# Mutating a nanobody against a RelE/StbE family toxin

The surface covered by this nanobody combined a strand near the target's N terminus with neighbouring helices bearing hydrophobic, polar and charged side chains. The target was a bacterial mRNA interferase toxin of the RelE/StbE family, from a type II toxin-antitoxin system.

Target sequence: MEIKFTNKAQKQYANLPHTIQKKVDKQIVFLLQDHRHPSLNAKKYSTATGDLWQARIDKSYRLYFFIENPHYIVVSVINHPK

Starting nanobody: QVQLVETGGGLVQPGGSLRLSCAASGFTFIIFIMGWARQVPGKGLEWVSYIDSDGDTWYQDSVKGRFTISRDNAKSTVYLQMNSLKPEDTAVYYCATVYWRPGENIVKVSWGQGTQVTVSS

Predicted starting complex, target first:
């Protein structure tokens, strides 16, 4: 499996604080191994257009992706306070 | 174009030590991390340890306290010191680098050819 960032997600990543970028990098390593890796704490949300996956970065930040074999498509990396 | 060459594998008794080396060349990309994964017989490939560009390290739980990853930037080499080896550490160990391709938003992994580590009486 390969990981692709959308242009939007790449821009979001580039604008993150360095400490958060390092946490994202860690999650990228685990996603490359298995999207169900426990360290990801991944959750699936079913939508009309497909399954959107959420991986936890830390208390505030989340990484969102679709699975489109042979890729994981990262569509957003954002601060997610609810 | 990224080349990774592993050395230092072999046969060792339980409780023994080995030091793996991975010499890296051909990097023209943005590199996130360098590290080690292993292929355990009957299981998939799993990450063992990595070191990022700041020198910060990560270890899977089963090797914490026994394995130490380090990097020598002058030699473009990453090391895995493996102490207190157990039979369950028997695997082919692969050096890996995770990097960005310039001009593209694709995360890449390059793998070495692997080095066999066997822990057996």
């Amino acid at each position: 499996m390969e990981i692709k960032f959308t242009n939007k997600a790449q821009k979001q990543y580039a604008n993150l604080p360095h400490t958060i970028q390092k946490k994202v990098d860690k999650q990228i390593v685990f996603l490359l191994q298995d999207h169900r890796h426990p360290s990801l704490n991944a959750k699936k949300y079913s939508t009309a257009t497909g399954d959107l996956w959420q991986a936890r970065i830390d208390k505030s930040y989340r990484l969102y992706f679709f699975i489109e074999n042979p890729h994981y498509i990262v569509v957003s990396v954002i601060n997610h306070p609810k | 174009q990224v080349q990774l060459v592993e050395t230092g594998g072999g046969l060792v008794q339980p409780g023994g030590s080995l030091r793996l080396s991975c010499a890296a060349s051909g990097f023209t990309f943005i590199i996130f991390i360098m590290g080690w994964a292993r292929q355990v017989p009957g299981k998939g490939l799993e990450w063992v340890s990595y070191i990022d560009s700041d020198g910060d390290t990560w270890y899977q739980d089963s090797v914490k306290g026994r394995f130490t990853i380090s990097r020598d930037n002058a030699k473009s080499t990453v090391y895995l010191q493996m102490n207190s080896l157990k039979p369950e550490d028997t695997a082919v160990y692969y050096c890996a680098t995770v990097y960005w391709r310039p001009g593209e938003n694709i995360v890449k992994v390059s793998w070495g050819q692997g080095t066999q580590v066997t822990v057996s009486s």

All structures and outcomes here were computed predictions, untested by experiment. Residues are numbered sequentially along each chain, not by an antibody scheme. Each variant was made from the running best, initially the starting nanobody, and compared with it.

Variant 1. D52S removed a negative charge from the binder's CDR2 loop. Asp52 had no assignable contacts, because the starting design could not be placed reliably on the target. The variant ranked worse. Its placement was also uncertain, leaving no structural explanation.

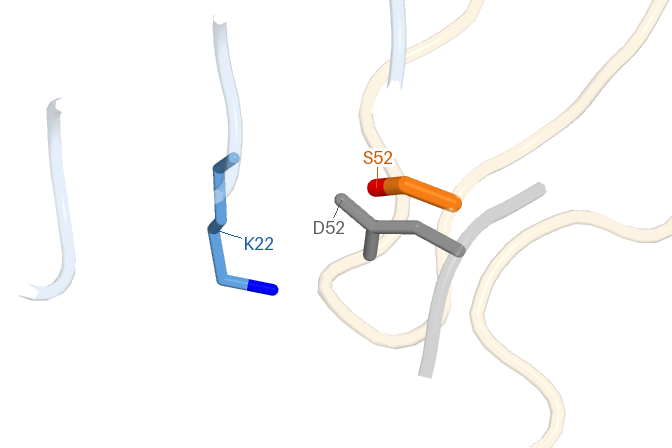
D52S beside target Lys22, with the old side chain in gray, the new one in orange and the target in blue. Throughout, dashed lines are the polar contacts of just the one model drawn; some don't hold up in repeat predictions, and the text doesn't count them.

Variant 2. N105D added a negative charge to CDR3 at Asn105, whose partners were likewise unknown. Predicted affinity fell. Again there was no dependable binding geometry to interpret.

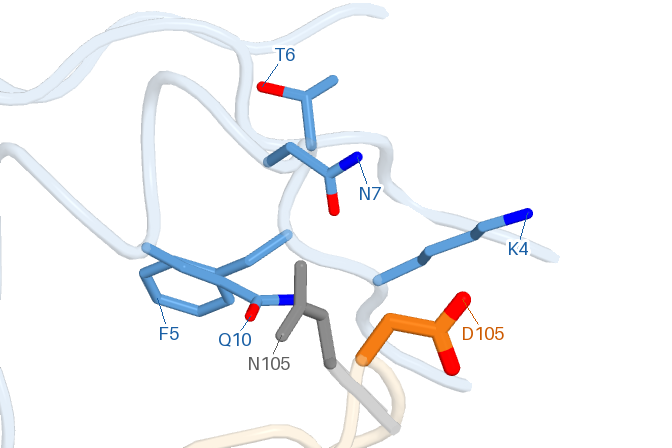
N105D with target Lys4, Phe5, Thr6, Asn7 and Gln10.

Variant 3. F32I replaced an aromatic CDR1 residue, also without assignable contacts, with a smaller, branched one. This variant ranked far better and became the running best. The nanobody now adopted a defined pose, with its Ile32 against target Asp25. Isoleucine may have fitted beside the helix more easily than the bulky ring.

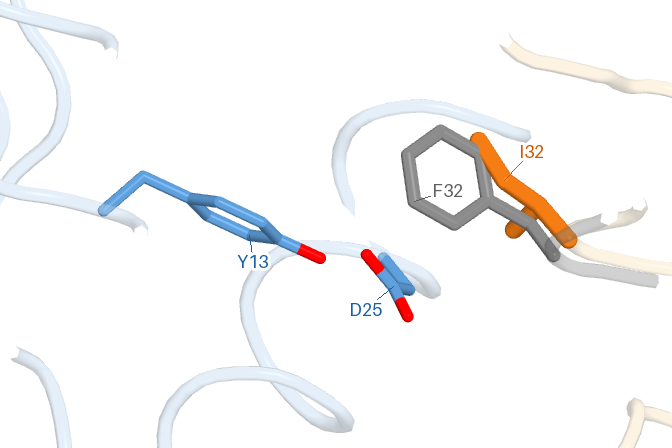
F32I with target Tyr13 and Asp25.

Variant 4. F29S, I30S and I32F in CDR1 came with G103A in CDR3. Of the old residues, only Ile32 had a consistent partner, target Asp25. Predicted affinity fell sharply. Phe32 still met Asp25, and binder Val109 gained packing against target Leu32, but binder Leu45, Trp47 and Trp100 lost contacts with target Gln33, Phe30 and Tyr13, respectively. The restored ring may have shifted the binder, although the other mutations could have contributed.

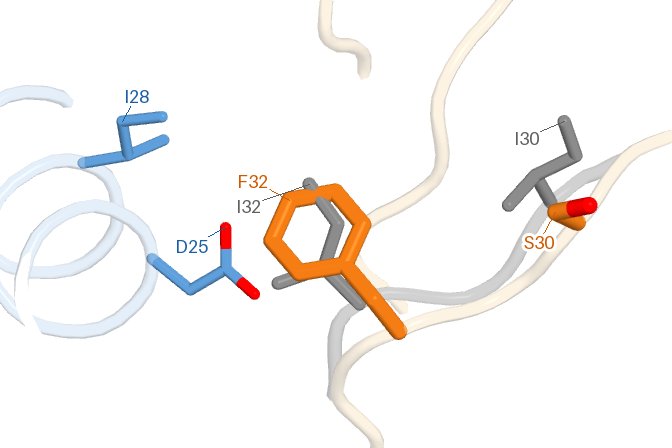
I32F and I30S with target Asp25 and Ile28.

Variant 5. Y50F and W58E in CDR2 were combined with V98M and V107T in CDR3. The old side chains lay against target Val29, Phe30, Leu32 and Ile28, in that order, and Val107 shared a backbone hydrogen bond with target Ile3. The combination ranked far worse. No reliable pose remained, plausibly because charged and polar groups now faced a hydrophobic patch.

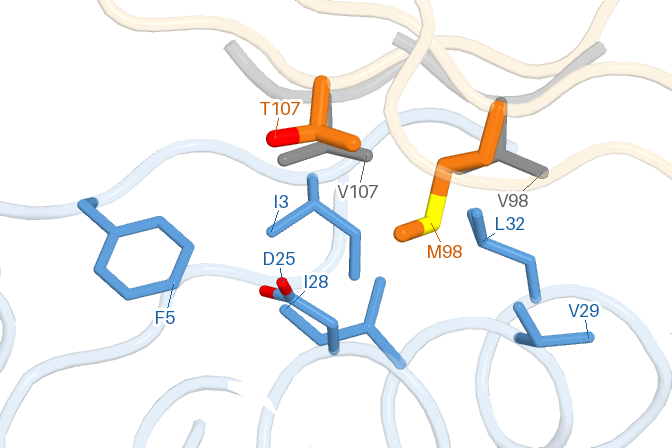
V107T and V98M with target Ile3, Ile28, Val29 and Leu32.

Variant 6. I32V, D54T, N105A and I106A spanned all three loops. Binder Ile32 had touched target Asp25, while Asp54 made a hydrogen bond to target His18 and a salt bridge to Lys22. Binder Asn105 had paired with the backbone of target Phe5, rested against Phe5 and Gln10, and hydrogen-bonded to Asn7; its neighbour Ile106 lay against target Glu2 and Lys4. A large fall in predicted affinity followed. The binder could no longer be placed with confidence, and no single mutation could be blamed.

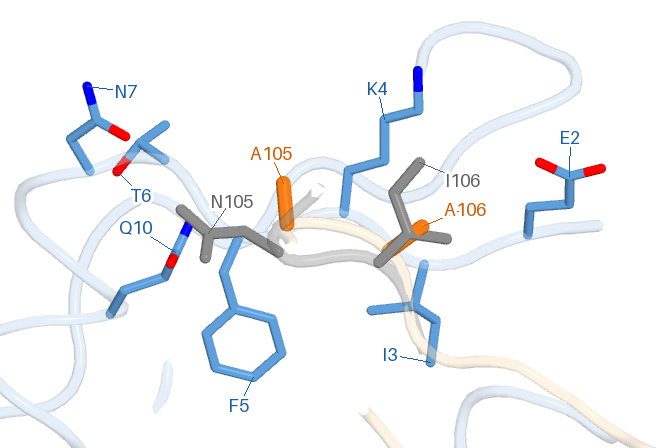
N105A and I106A with target Glu2 through Asn7 and Gln10.

Variant 7. The mutations were I33V, D54E, V107I and K108R. Binder Ile33, in CDR1, had touched target Val29, and Asp54 had engaged target His18 and Lys22. In CDR3, Val107 had met target Ile3 and Ile28, and Lys108 had formed a salt bridge with target Glu2. The ranking hardly moved, and the running best stayed. These contacts all persisted, probably because each side chain kept its chemical character. Ile107 also reached target Phe5, with no net gain for the set.

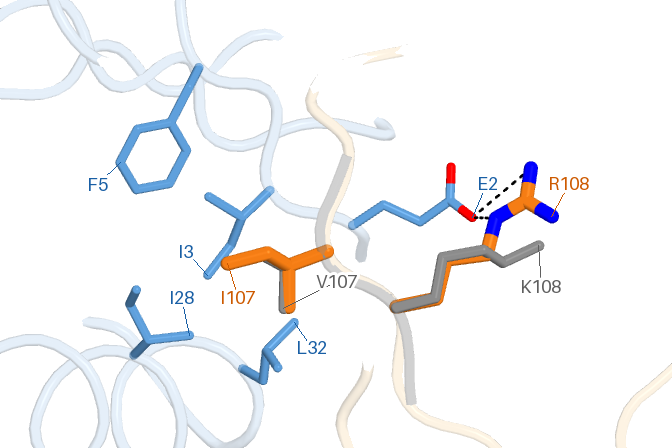
V107I and K108R with target Glu2, Ile3, Phe5 and Ile28.

Variant 8. W100Y changed a CDR3 tryptophan that nestled against target Phe5, Gln10 and Tyr13. It ranked far worse. Tyrosine found no lasting contact, and binder Leu45, Trp47 and Asn105 lost contacts with target Gln33, Phe30 and Gln10, respectively. The larger indole ring probably bridged strand and helix, steadying the whole pose.

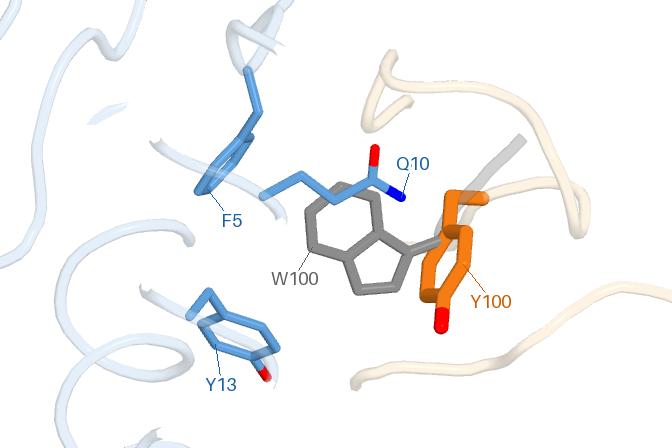
W100Y with target Phe5, Gln10 and Tyr13.

Variant 9. Y50R put a positive charge in CDR2, where Tyr50 had leaned on target Val29. Predicted affinity fell steeply. Arginine still reached Val29, but the binder's framework Trp47 lost its hydrogen bond to that residue's backbone. A flexible, charged chain was probably a poor substitute for a ring beside this hydrophobic residue.

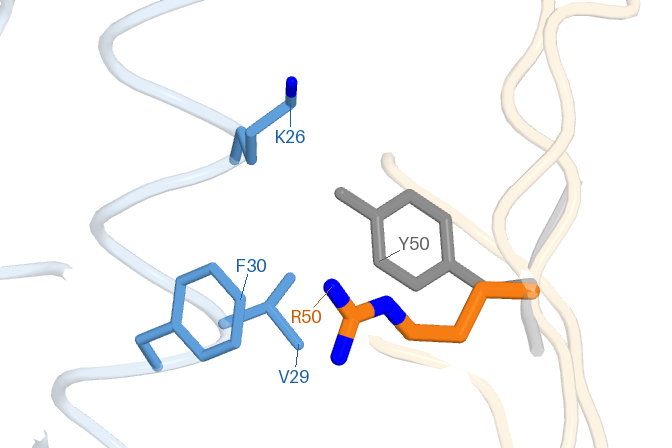
Y50R with target Lys26, Val29 and Phe30.

Variant 10. W58L exchanged the CDR2 tryptophan lying against target Phe30 for a smaller hydrophobic residue. The result ranked far worse. It had no trustworthy pose, suggesting that hydrophobicity alone was insufficient and that the broad aromatic face mattered.

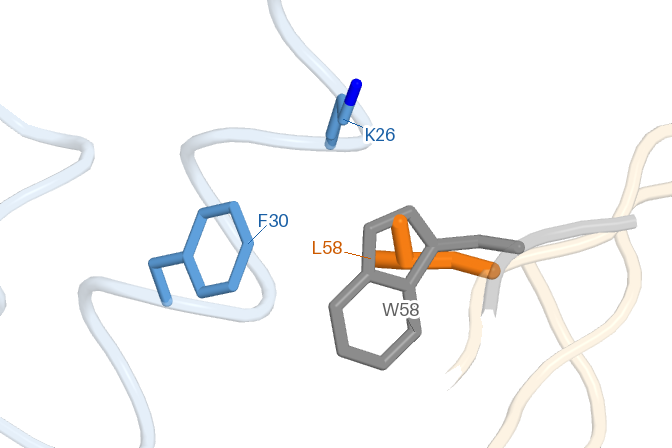
W58L with target Lys26 and Phe30.

Variant 11. V107T, now on its own, swapped a methyl group for a hydroxyl. Val107 had hydrogen-bonded to the backbone of target Ile3 and packed against Ile28. Predicted affinity fell by a wide margin. Threonine kept both interactions, so the contacts did not explain the loss. One possible cause was the cost of burying a polar group among hydrophobic side chains.

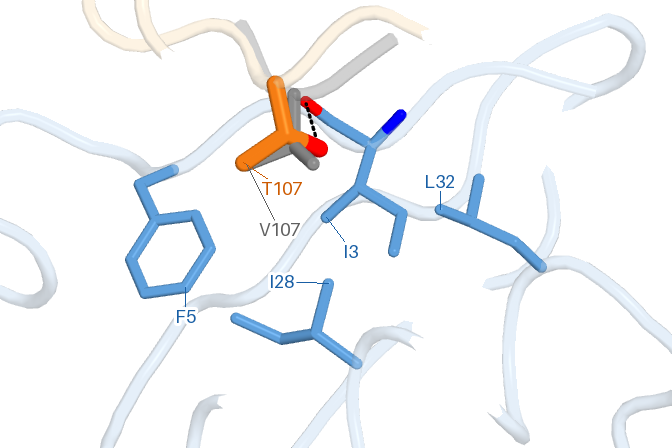
V107T with target Ile3, Phe5, Ile28 and Leu32.

Variant 12. I32V, D52G, N105Y and I106Y were introduced together. Binder Ile32 had met target Asp25, and Asp52 had formed a salt bridge with target Lys22. Binder Asn105 and Ile106 had lined the target's strand region, touching Glu2, Lys4, Phe5, Asn7 and Gln10. This set ranked far worse. The pose became uncertain, perhaps through the lost charge or crowding by the tyrosines, though the effects could not be separated.

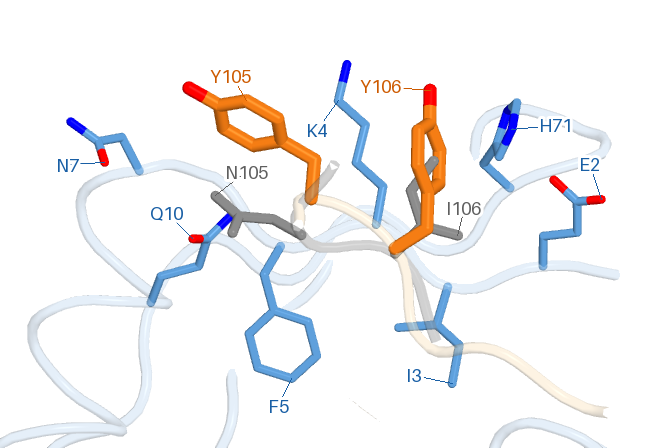
N105Y and I106Y with target Glu2, Lys4, Phe5, Asn7 and Gln10.

Variant 13. D54P placed proline in CDR2, where Asp54 had bonded to target His18 and Lys22. Predicted affinity fell. Proline only grazed His18, and binder Asp52 also lost its salt bridge to Lys22. Removing the carboxylate while constraining the backbone probably disturbed this acidic loop.

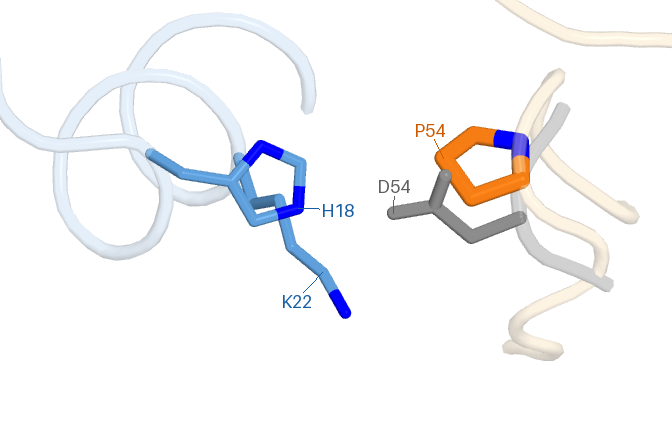
D54P with target His18 and Lys22.

Variant 14. E104R reversed the charge of a CDR3 residue with no regular target partner. The variant ranked better and took over as the running best. Arg104 made no steady contact in this model either, so direct interactions did not account for the gain. Longer-range electrostatics or loop shape may have played a part.

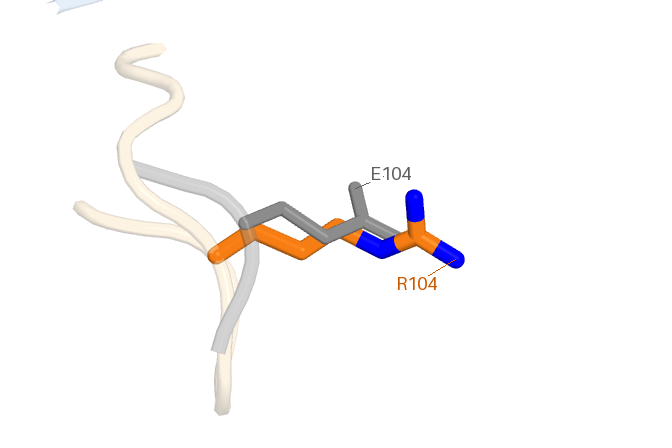
E104R, with no target residue near enough to be drawn.

Variant 15. I106V shortened a CDR3 side chain that touched target Glu2 and Lys4. Predicted affinity was essentially unchanged, and the mutation was not kept. Valine retained only the Lys4 contact, suggesting that packing on Glu2 from this position added little.

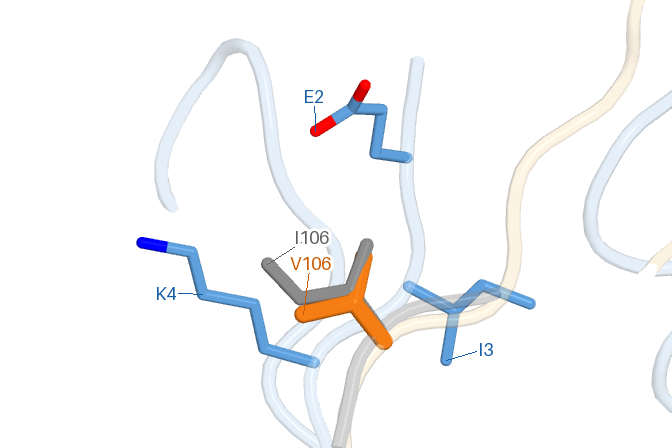
I106V with target Glu2, Ile3 and Lys4.

Variant 16. D54E, by itself, lengthened the acidic side chain bonded to target His18 and Lys22. It ranked about level with the running best, which was retained. Glutamate made the same hydrogen bond and salt bridge, so the carboxylate apparently mattered more than its reach.

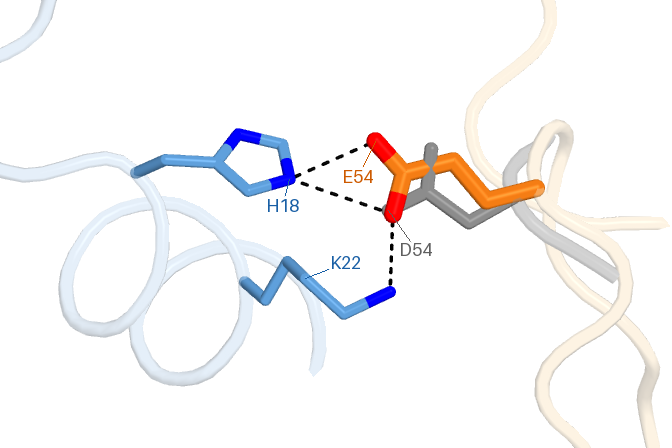
D54E with target His18 and Lys22.

Variant 17. I33V, D54E and K108R were combined with V109T. The first three positions had contacted target Val29, the His18 and Lys22 pair, and Glu2, respectively, while CDR3 Val109 only brushed target Leu32. Predicted affinity rose, and all four mutations were carried forward. The new residues kept the same partners, and binder Trp47 lost its hydrogen bond to the backbone of target Val29, so the contacts left the gain unexplained. V109T was the only newly tried mutation, but it was never tested alone and could not be given the credit.

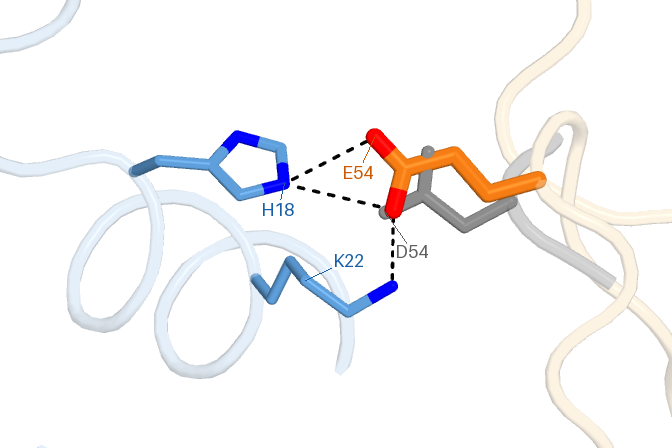
D54E, one of this variant's mutations, with target His18 and Lys22.

Variant 17 was the best design overall, carrying F32I, I33V, D54E, E104R, K108R and V109T. It ranked far better than the start and had a confidently predicted interface.

Final nanobody: QVQLVETGGGLVQPGGSLRLSCAASGFTFIIIVMGWARQVPGKGLEWVSYIDSEGDTWYQDSVKGRFTISRDNAKSTVYLQMNSLKPEDTAVYYCATVYWRPGRNIVRTSWGQGTQVTVSS

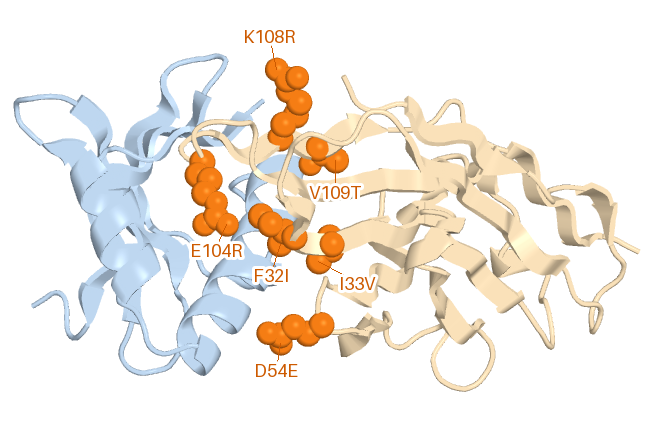
The final complex, with the target in pale blue, the binder in pale orange and side chains that differ from the start as orange spheres.

Against the target's helices, the predictions favored a binder with isoleucine rather than phenylalanine at position 32, together with large aromatics: Trp100 on target Tyr13 and the strand's Phe5, Tyr50 on target Val29, and Trp58 on target Phe30. Binder Val33, Trp47 and Val98 completed this hydrophobic cover, with the backbone of framework Leu45 bonded to target Gln33.

Along the strand, they favored backbone pairing from binder positions 105 and 107 to target Phe5 and Ile3, a nonpolar branched side chain at 107, and a positive residue at 108 facing target Glu2. Arginine was preferred to glutamate at binder position 104. Around target Lys22, the best model placed acids at binder positions 52, 54 and 56, with either aspartate or glutamate serving at 54. The changes to avoid, according to these predictions, were smaller replacements for Trp58 or Trp100, arginine at 50, proline at 54 and a polar side chain at 107.